The target is ribosomal RNA large subunit methyltransferase H from Legionella pneumophila: MLKITIITLGNKMPDWVNSGVNEYAKRFHDGIQIKLIEIPLLRRNKSSDLARILEKESALTKDALPANARLIALDMLGKSFSSEELALKLTQLQQISSHLCFIIGGPEGLSNEILTLCDERWSLSKLTLPHPLVRIILLESLYRAWSIINNHPYHK

The starting design is a helical minibinder of 81 residues: SKEEEKKKREARKLIKEMIKALEKLAGINGDEALERFLNGFDLNSKIHREMGKSIAEHLIEKAEEKGMDTKPFKDFYDFLN

Here is the predicted structure of the unmutated complex.
């Protein structure tokens, strides 16, 4: 049993975002357990001190980190994987850890403090994705990789 | 249904043009995650239609920032409406 926790900035997502997350998460019922933790995305306006907002969001993210998980930051400069490469990577990770934790930052990305705590940095897209989509695309990418490991038709 | 099939064919045509434009916008290797989503796009899925709108809107912004052609992204956005 592999546990995957996804910590993401952004609660109060539109219904279609939540539906997209649930659609892929429910497909992992064998061998992988998915848990989503949403960190409040603080409001930014013209008078906001962005540095203070990012510091507070990072503190909340840090508090949510599981103690014994392998921490994987989603960062634009991280390593990219094809579906086949990701399947191999997941197989390797299962051999060294029972718990993976992916961390998705807000629109401004992850702080250096959070990045420094992470064991790995991965990239889903070379283009900046719309922030609410990152969680859905991560789950789709992970499910596709899982289907390759299990030889399930989804990956075809 | 002939009308359903026509819409699916139109969607596939628009997606092909959008992927071509996306590859120019993203550079040498394109964007695997977005291209994978678009290649598997299901017009009958509300989730896919909403994701497609969000992606198209985002790519319009990126193309405008770079002074690149927005038409393929706008055409797909308008088709999904």
């Amino acid at each position: 049993m592999l546990k995957i926790t996804i910590i993401t900035l952004g609660n109060k997502m539109p219904d279609w975002v939540n539906s997209g997350v649930n659609e892929y998460a429910k497909r992992f019922h064998d061998g992988i357990q998915i848990k989503l933790i949403e960190i409040p995305l603080l409001r930014r306006n013209k008078s906001s001190d962005l540095a203070r907002i990012l510091e507070k969001e990072s503190a909340l993210t840090k508090d949510a980190l599981p103690a014994n998980a392998r921490l994987i930051a989603l960062d634009m400069l991280g390593k990219s994987f094809s579906s086949e490469e990701l399947a191999l990577k997941l197989t390797q990770l299962q051999q060294i850890s029972s718990h993976l934790c992916f961390i998705i930052g807000g629109p401004e990305g992850l702080s250096n403090e959070i990045l420094t705590l992470c064991d790995e940095r991965w990239s889903l897209s070379k283009l900046t994705l719309p922030h609410p989509l990152v969680r859905i695309i991560l789950l789709e990418s992970l499910y596709r990789a899982w289907s390759i490991i299990n030889n399930h038709p989804y990956h075809k | 249904s002939k009308e359903e099939e026509k819409k699916k064919r139109e969607a596939r045509k628009l997606i092909k043009e959008m992927i071509k434009a996306l590859e120019k916008l993203a550079g040498i290797n394109g964007d695997e995650a977005l291209e994978r989503f678009l290649n598997g796009f299901d017009l009958n899925s509300k989730i896919h239609r909403e994701m497609g709108k969000s992606i198209a809107e985002h790519l319009i912004e990126k193309a405008e920032e770079k002074g690149m052609d927005t038409k393929p992204f706008k055409d797909f956005y308008d088709f999904l409406n």

The site on the target includes a loop from L124 to P130, a hydrophobic patch of W16, L133 and I136, and a polar region with S82, E140, S141 and R144. Binder helix 3 lies across the patch and reaches the loop, while helix 2 meets the polar region.

All structures and outcomes here are computed, not measured: each effect comes from comparing how a model rates the predicted interfaces. Mutations are always in the binder, and each trial starts from, and is judged against, the best design so far, called the incumbent.

Problem 1. What happens when H48F and M51L are made together in helix 3?

Solution. The pair is predicted to impair binding and is dropped. F48 rests against target Y24, which the histidine only grazes. L51 keeps the methionine's contacts with target W16 and I136 but loses L133. A flexible, unbranched side chain may fit this patch better, though either mutation could be responsible.

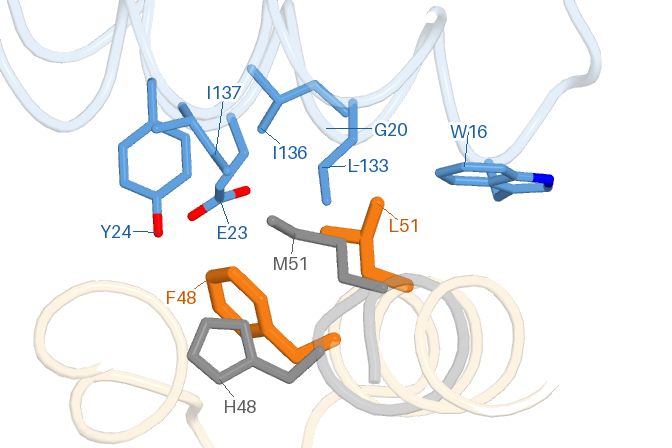
M51L and H48F near target W16, Y24, L133 and I136, with old side chains gray, new ones orange and target residues blue. These views use one predicted model apiece and draw its polar contacts as dashes; the text counts only contacts that most of the models share.

Problem 2. How does the design fare with N29L, in the loop after helix 1, and R36K, in helix 2?

Solution. Predicted binding is greatly impaired, so the incumbent stays. R36 forms a salt bridge with target E140 and a hydrogen bond with S141. Lysine has the same charge but makes neither, keeping only the packing against target R144, perhaps because it lacks arginine's broad, multi-donor tip. L29 also gives up a faint contact with target K126.

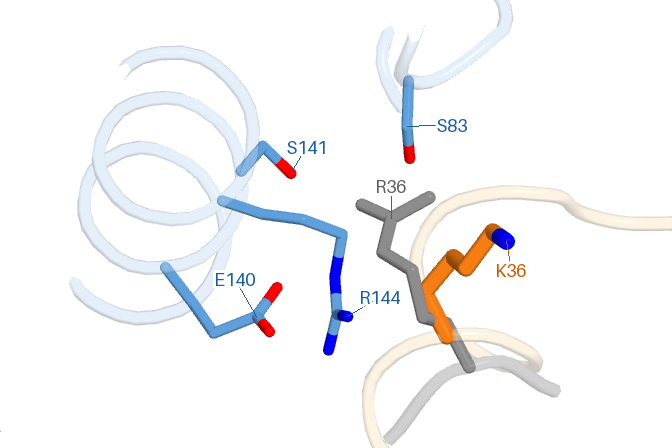
R36K beside target S83, E140, S141 and R144.

Problem 3. What do S54D and H58V do in helix 3?

Solution. They are predicted to impair binding and are not kept. H58 hydrogen-bonds to the backbone of target T128 and lies along T128, L129 and P130, whereas the small, nonpolar valine reaches only P130. D54 trades target W16 for P130 and puts a charge beside L133, which may add to the cost.

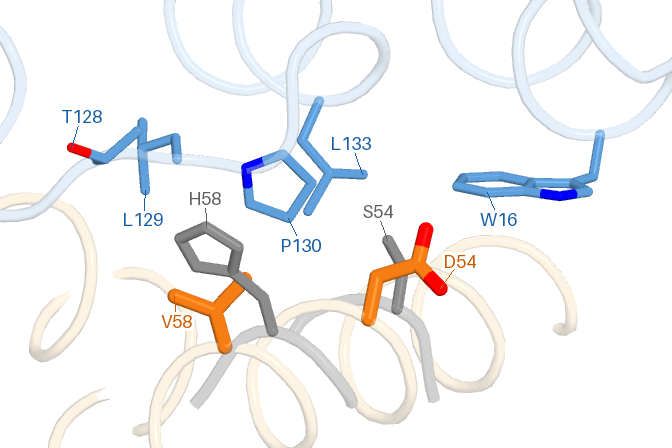
H58V and S54D with target W16, T128, P130 and L133.

Problem 4. What follows from A11V in helix 1 and D31F in the loop after it?

Solution. Predicted binding is about the same, and the incumbent stands. Position 11 has no lasting contact either way. F31 loses the aspartate's hydrogen bonds to target S125 and the K126 backbone, and binder R36 loses its salt bridge. New hydrogen bonds, from binder G30 to target K126 and binder H58 to target T128, may compensate.

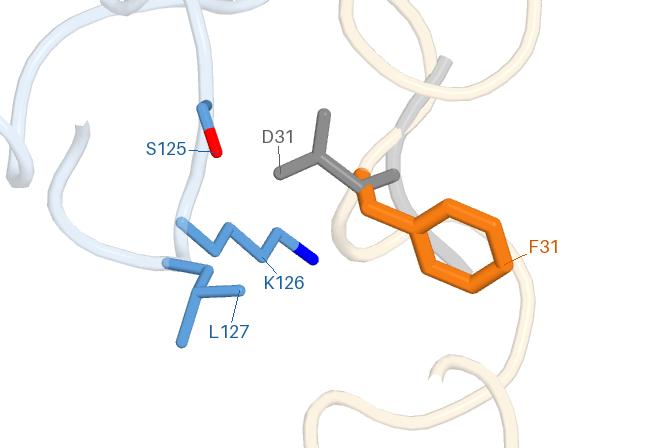
D31F next to target S125, K126 and L127.

Problem 5. Does it matter if the same loop takes G30L and helix 2 takes E32S?

Solution. The trial leaves predicted binding essentially unchanged, and neither mutation is adopted. Position 30 loses a light touch on target K126, and position 32 leaves target S82. Binder D31 lets go of the target K126 backbone, and binder R36 exchanges target E140 and S141 for S83. Meanwhile binder A33 meets target L124, and binder H58 bonds to target T128. These polar contacts appear able to rearrange at little cost.

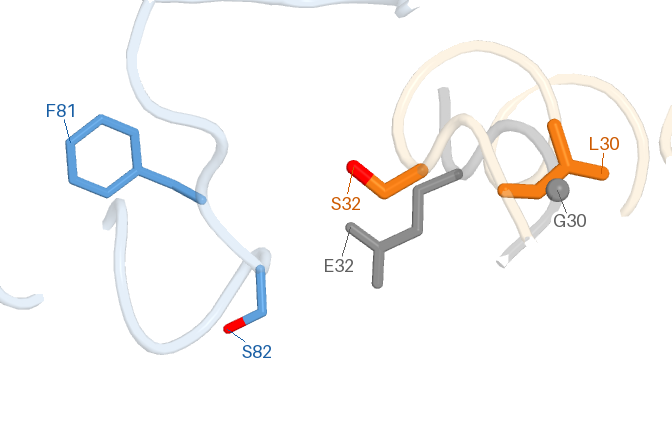
E32S and G30L, shown with target F81 and S82.

Problem 6. What is the effect of S54T with K62E, both in helix 3?

Solution. No real change in binding is predicted, so the starting design remains the incumbent. T54 stays against target L133 and swaps W16 for P130, while binder H58 slips off target L129. Position 62 only skims target T128 with either charge.

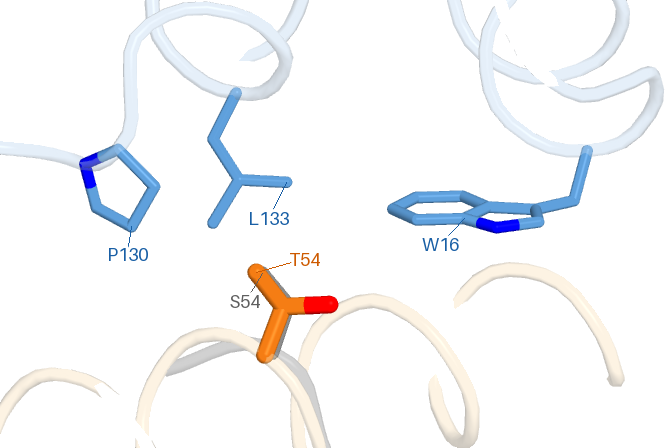
S54T among target W16, P130 and L133.

Problem 7. How do R36W in helix 2 and I47N in helix 3 affect the design?

Solution. They are predicted to impair binding severely and are discarded. The variant cannot be placed reliably on the target, so its contacts are unknown. Bulky tryptophan may not suit the polar surroundings of target E140 and S141, and asparagine removes the hydrophobic surface that I47 lays over target S19, G20 and E23.

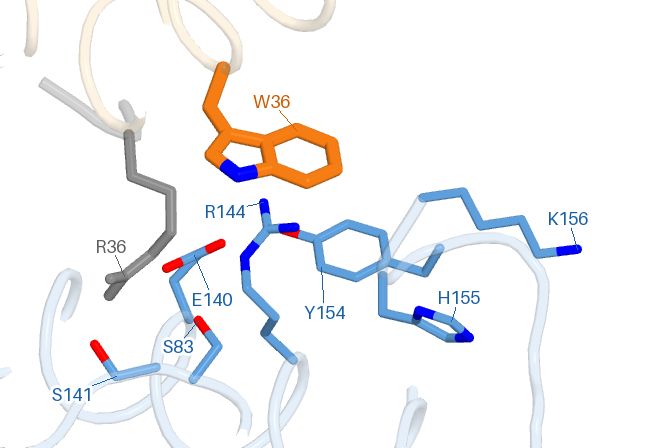
R36W laid onto the earlier design's pose, near target E140, S141, R144 and H155.

Problem 8. What is the effect of S54T with its helix 3 neighbor I55L?

Solution. This pair is predicted to improve binding, and the variant becomes the incumbent. T54 again meets target P130 and L133. L55 only brushes those two, where isoleucine sits firmly against L133, and binder I47 loses target E23. The contacts do not explain the gain. The neutral result of S54T with K62E hints at a role for L55 or the combination, but neither mutation is tested alone.

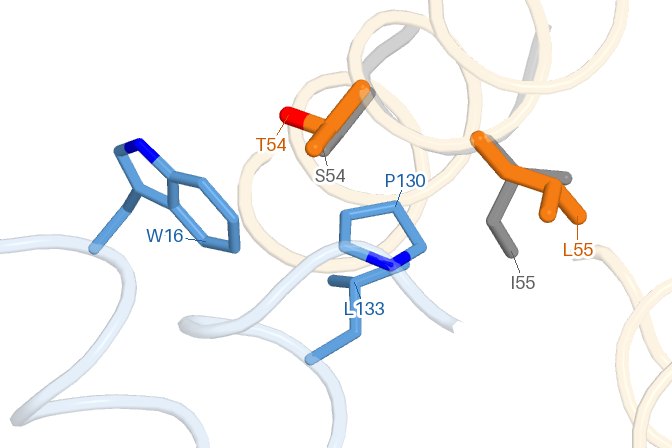
S54T and I55L facing target W16, P130 and L133.

Problem 9. What happens when R36N in helix 2 accompanies M51L in helix 3?

Solution. Modelled binding is impaired, and both mutations are set aside. N36 keeps a hydrogen bond to target S83 and adds one from its backbone to R144, but loses E140 and S141. L51 now reaches target I137 as well as W16, L133 and I136, and nearby packing shifts. With M51L in a second losing pair, methionine looks preferable despite leucine's wider contact here.

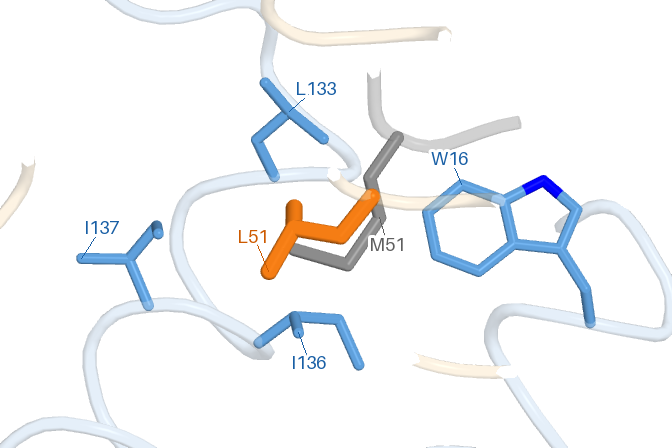
M51L against target W16, L133, I136 and I137.

Problem 10. Where do L22F in helix 1 and L59R in helix 3 lead?

Solution. The prediction is impaired binding, so the incumbent holds. Both leucines lightly touch target L127. F22 loses that contact, while R59 hydrogen-bonds to the target T128 backbone. Binder L34 leaves target L129, although other packing appears, including binder I28 on target L127. The leucines may help hold the binder's helices together, a role that extra bulk or charge could upset.

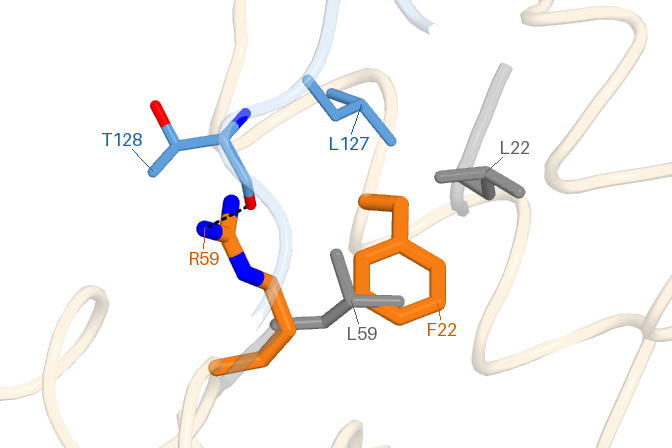
L59R and L22F near target L127 and T128.

Problem 11. How does helix 3 respond to I47T and E50K?

Solution. Binding is predicted to improve, and both mutations pass into a new incumbent. The smaller T47 keeps target S19 and releases G20, while K50 leans on target W16 as the glutamate does. Elsewhere, binder F37 settles against target I136, I137 and E140. The benefit may be indirect, through better seating of this aromatic ring, and cannot be assigned to one mutation.

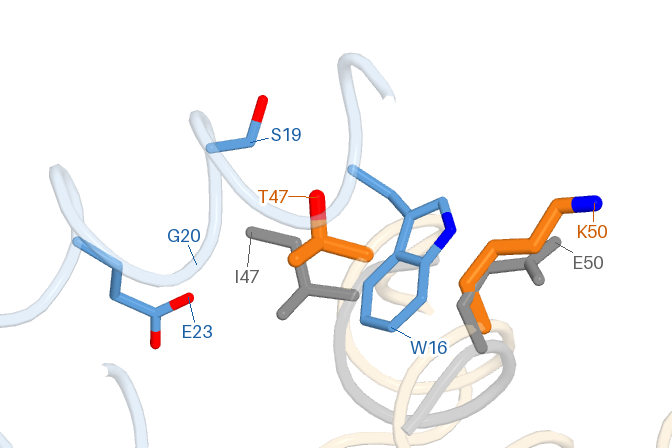
I47T and E50K beside target W16, S19, G20 and E23.

Problem 12. What comes of D31Q in the loop and Y77L in helix 4?

Solution. Together they are predicted to impair binding and are rejected. Q31 only grazes target L124 and S125, losing the aspartate's bonds to S125 and the K126 backbone. Position 77 stays clear of the target. Binder G30 also loses its backbone bond to target K126, whereas it gains one in the neutral D31F trial, which may explain the difference.

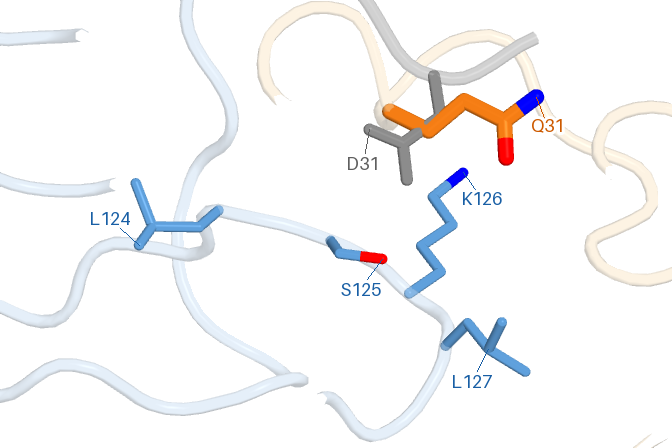
D31Q along target L124, S125, K126 and L127.

Problem 13. What if helix 1 takes L25V and helix 3 takes H58F?

Solution. Predicted binding is impaired, leaving the incumbent in place. F58 covers target L127 through P130, but its ring cannot make histidine's hydrogen bonds to T128. The shorter V25 draws back from target L127, and bonds from binder E32 to target S83 and binder K62 to target T128 vanish. Broader packing seems a poor substitute for these polar links.

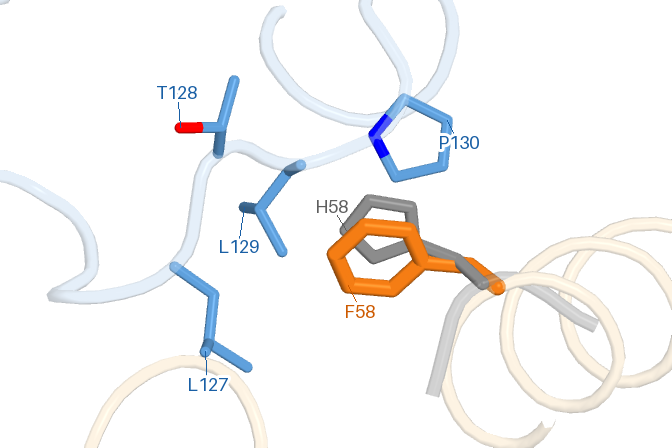
H58F over target L127, T128, L129 and P130.

Problem 14. How does the design fare with E32Y in helix 2 and L55V in helix 3?

Solution. A large loss of binding is predicted, and the pair is dropped. Y32 spreads over target S80, F81 and S82 but forfeits the hydrogen bond to the S83 backbone. V55 hardly reaches target L133. Although binder A33 and R36 gain contacts, binder G30 and D31 both lose bonds to target K126, suggesting that the binder's loop is displaced.

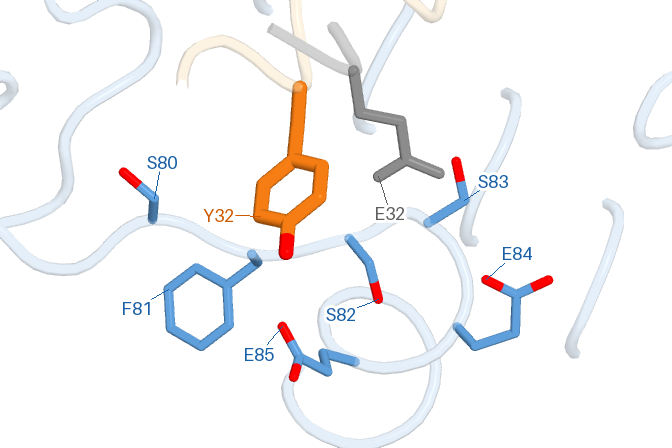
E32Y with target residues S80 through E85.

Problem 15. What do E32Q and R36L do in helix 2?

Solution. They leave predicted binding much as it is and are not carried forward. Q32 preserves the contact with target S82 and the bond to the S83 backbone, without a negative charge near E84. L36 rests against target R144, bonds to it through the backbone and removes another like-charge pairing. Arginine is thus replaceable in this setting, perhaps because its salt bridge is already absent from the incumbent.

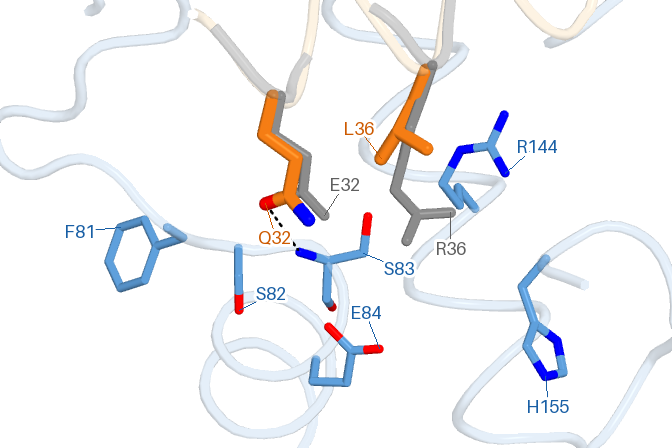
E32Q and R36L near target S82, S83, E84 and R144.

Problem 16. What follows from A26Q in helix 1 and H58N in helix 3?

Solution. These mutations are predicted to impair binding sharply, so the incumbent stays. Q26 sits more closely against target L127, but N58 retains only P130, losing T128 and L129. Binder G30, E32 and K62 also lose their hydrogen bonds to the target. Polarity alone seems insufficient at position 58, where histidine also supplies reach and a flat ring.

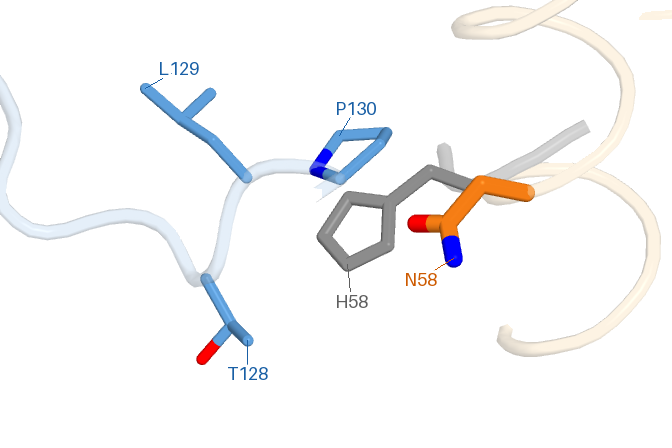
H58N beside target T128, L129 and P130.

Problem 17. What happens when A33G in helix 2 joins the reversion T47I in helix 3?

Solution. Computed binding is heavily impaired, and neither is kept. I47 touches target S19 just as threonine does. G33 loses a slight contact with target S141, and the bonds from binder G30 to target K126 and binder E32 to target S83 disappear. Glycine may loosen helix 2, though the reversion could contribute too.

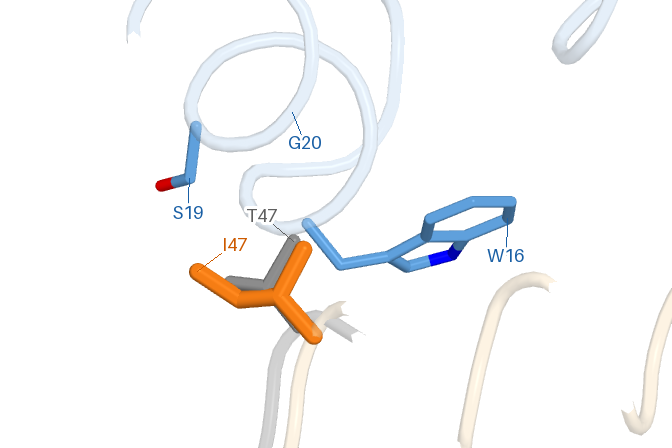
T47I with target W16, S19 and G20.

Problem 18. How do T54W and H58L in helix 3 affect the design?

Solution. They are predicted to impair binding greatly and are discarded. W54 adds target P132 to the threonine's contacts, but L58 holds only target L129 and makes no bonds to T128. Despite some new contacts elsewhere, binder F37 comes away from target I136, I137 and E140. The large indole may shift the binder just as its hold on the target loop weakens.

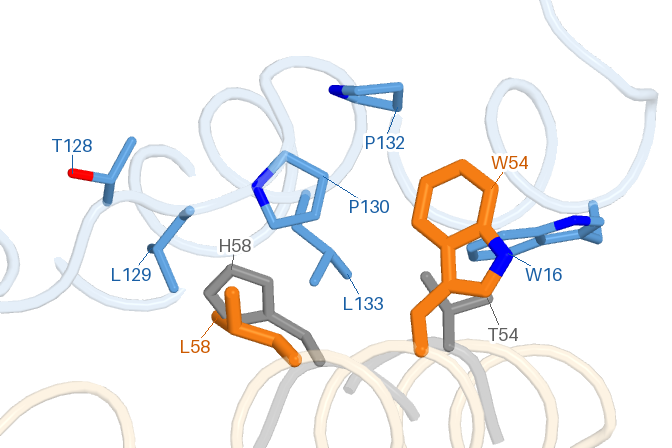
T54W and H58L among target W16, T128, L129, P130, P132 and L133.

The best design overall is the incumbent from trial 11, which carries I47T, E50K, S54T and I55L: SKEEEKKKREARKLIKEMIKALEKLAGINGDEALERFLNGFDLNSKTHRKMGKTLAEHLIEKAEEKGMDTKPFKDFYDFLN

Its predicted binding is far better than that of the starting design, and its interface is modelled with confidence.

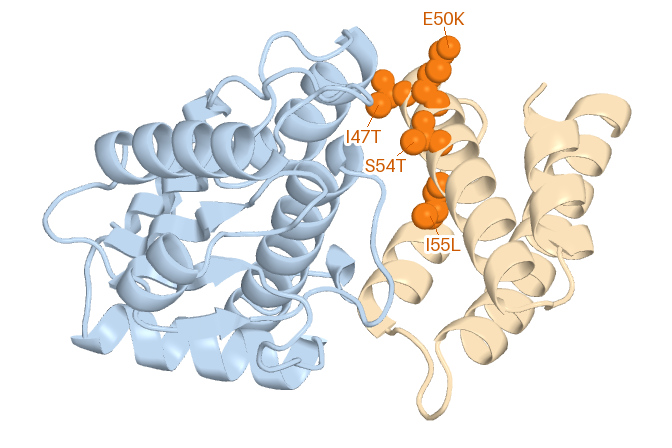
The final complex, with the target pale blue, the binder pale orange and the side chains that differ from the start as orange spheres.

Because the mutations come in pairs, preferences at single positions remain inferences. Against the target loop, the predictions favor histidine at binder position 58, which both bonds to target T128 and lies along L129 and P130. Every trial that substitutes valine, phenylalanine, asparagine or leucine impairs predicted binding. They also favor a binder loop that keeps hydrogen bonds to target K126, as G30 and D31 do.

On the hydrophobic patch, the favored binder residues are a flexible M51, an aromatic F37 and the moderately sized pair T54 and L55, with T47 and K50 alongside at target S19 and W16. The polar region is more forgiving: glutamate or glutamine at binder position 32 can bond to the target S83 backbone, and position 36 accepts arginine or, together with Q32, leucine.

The predictions discourage lysine, asparagine or tryptophan at binder position 36, glycine at 33, and large aromatic rings at 32 or 54. Overall, they favor preserving the loop hydrogen bonds and the fit on the patch together over adding contact at any one position.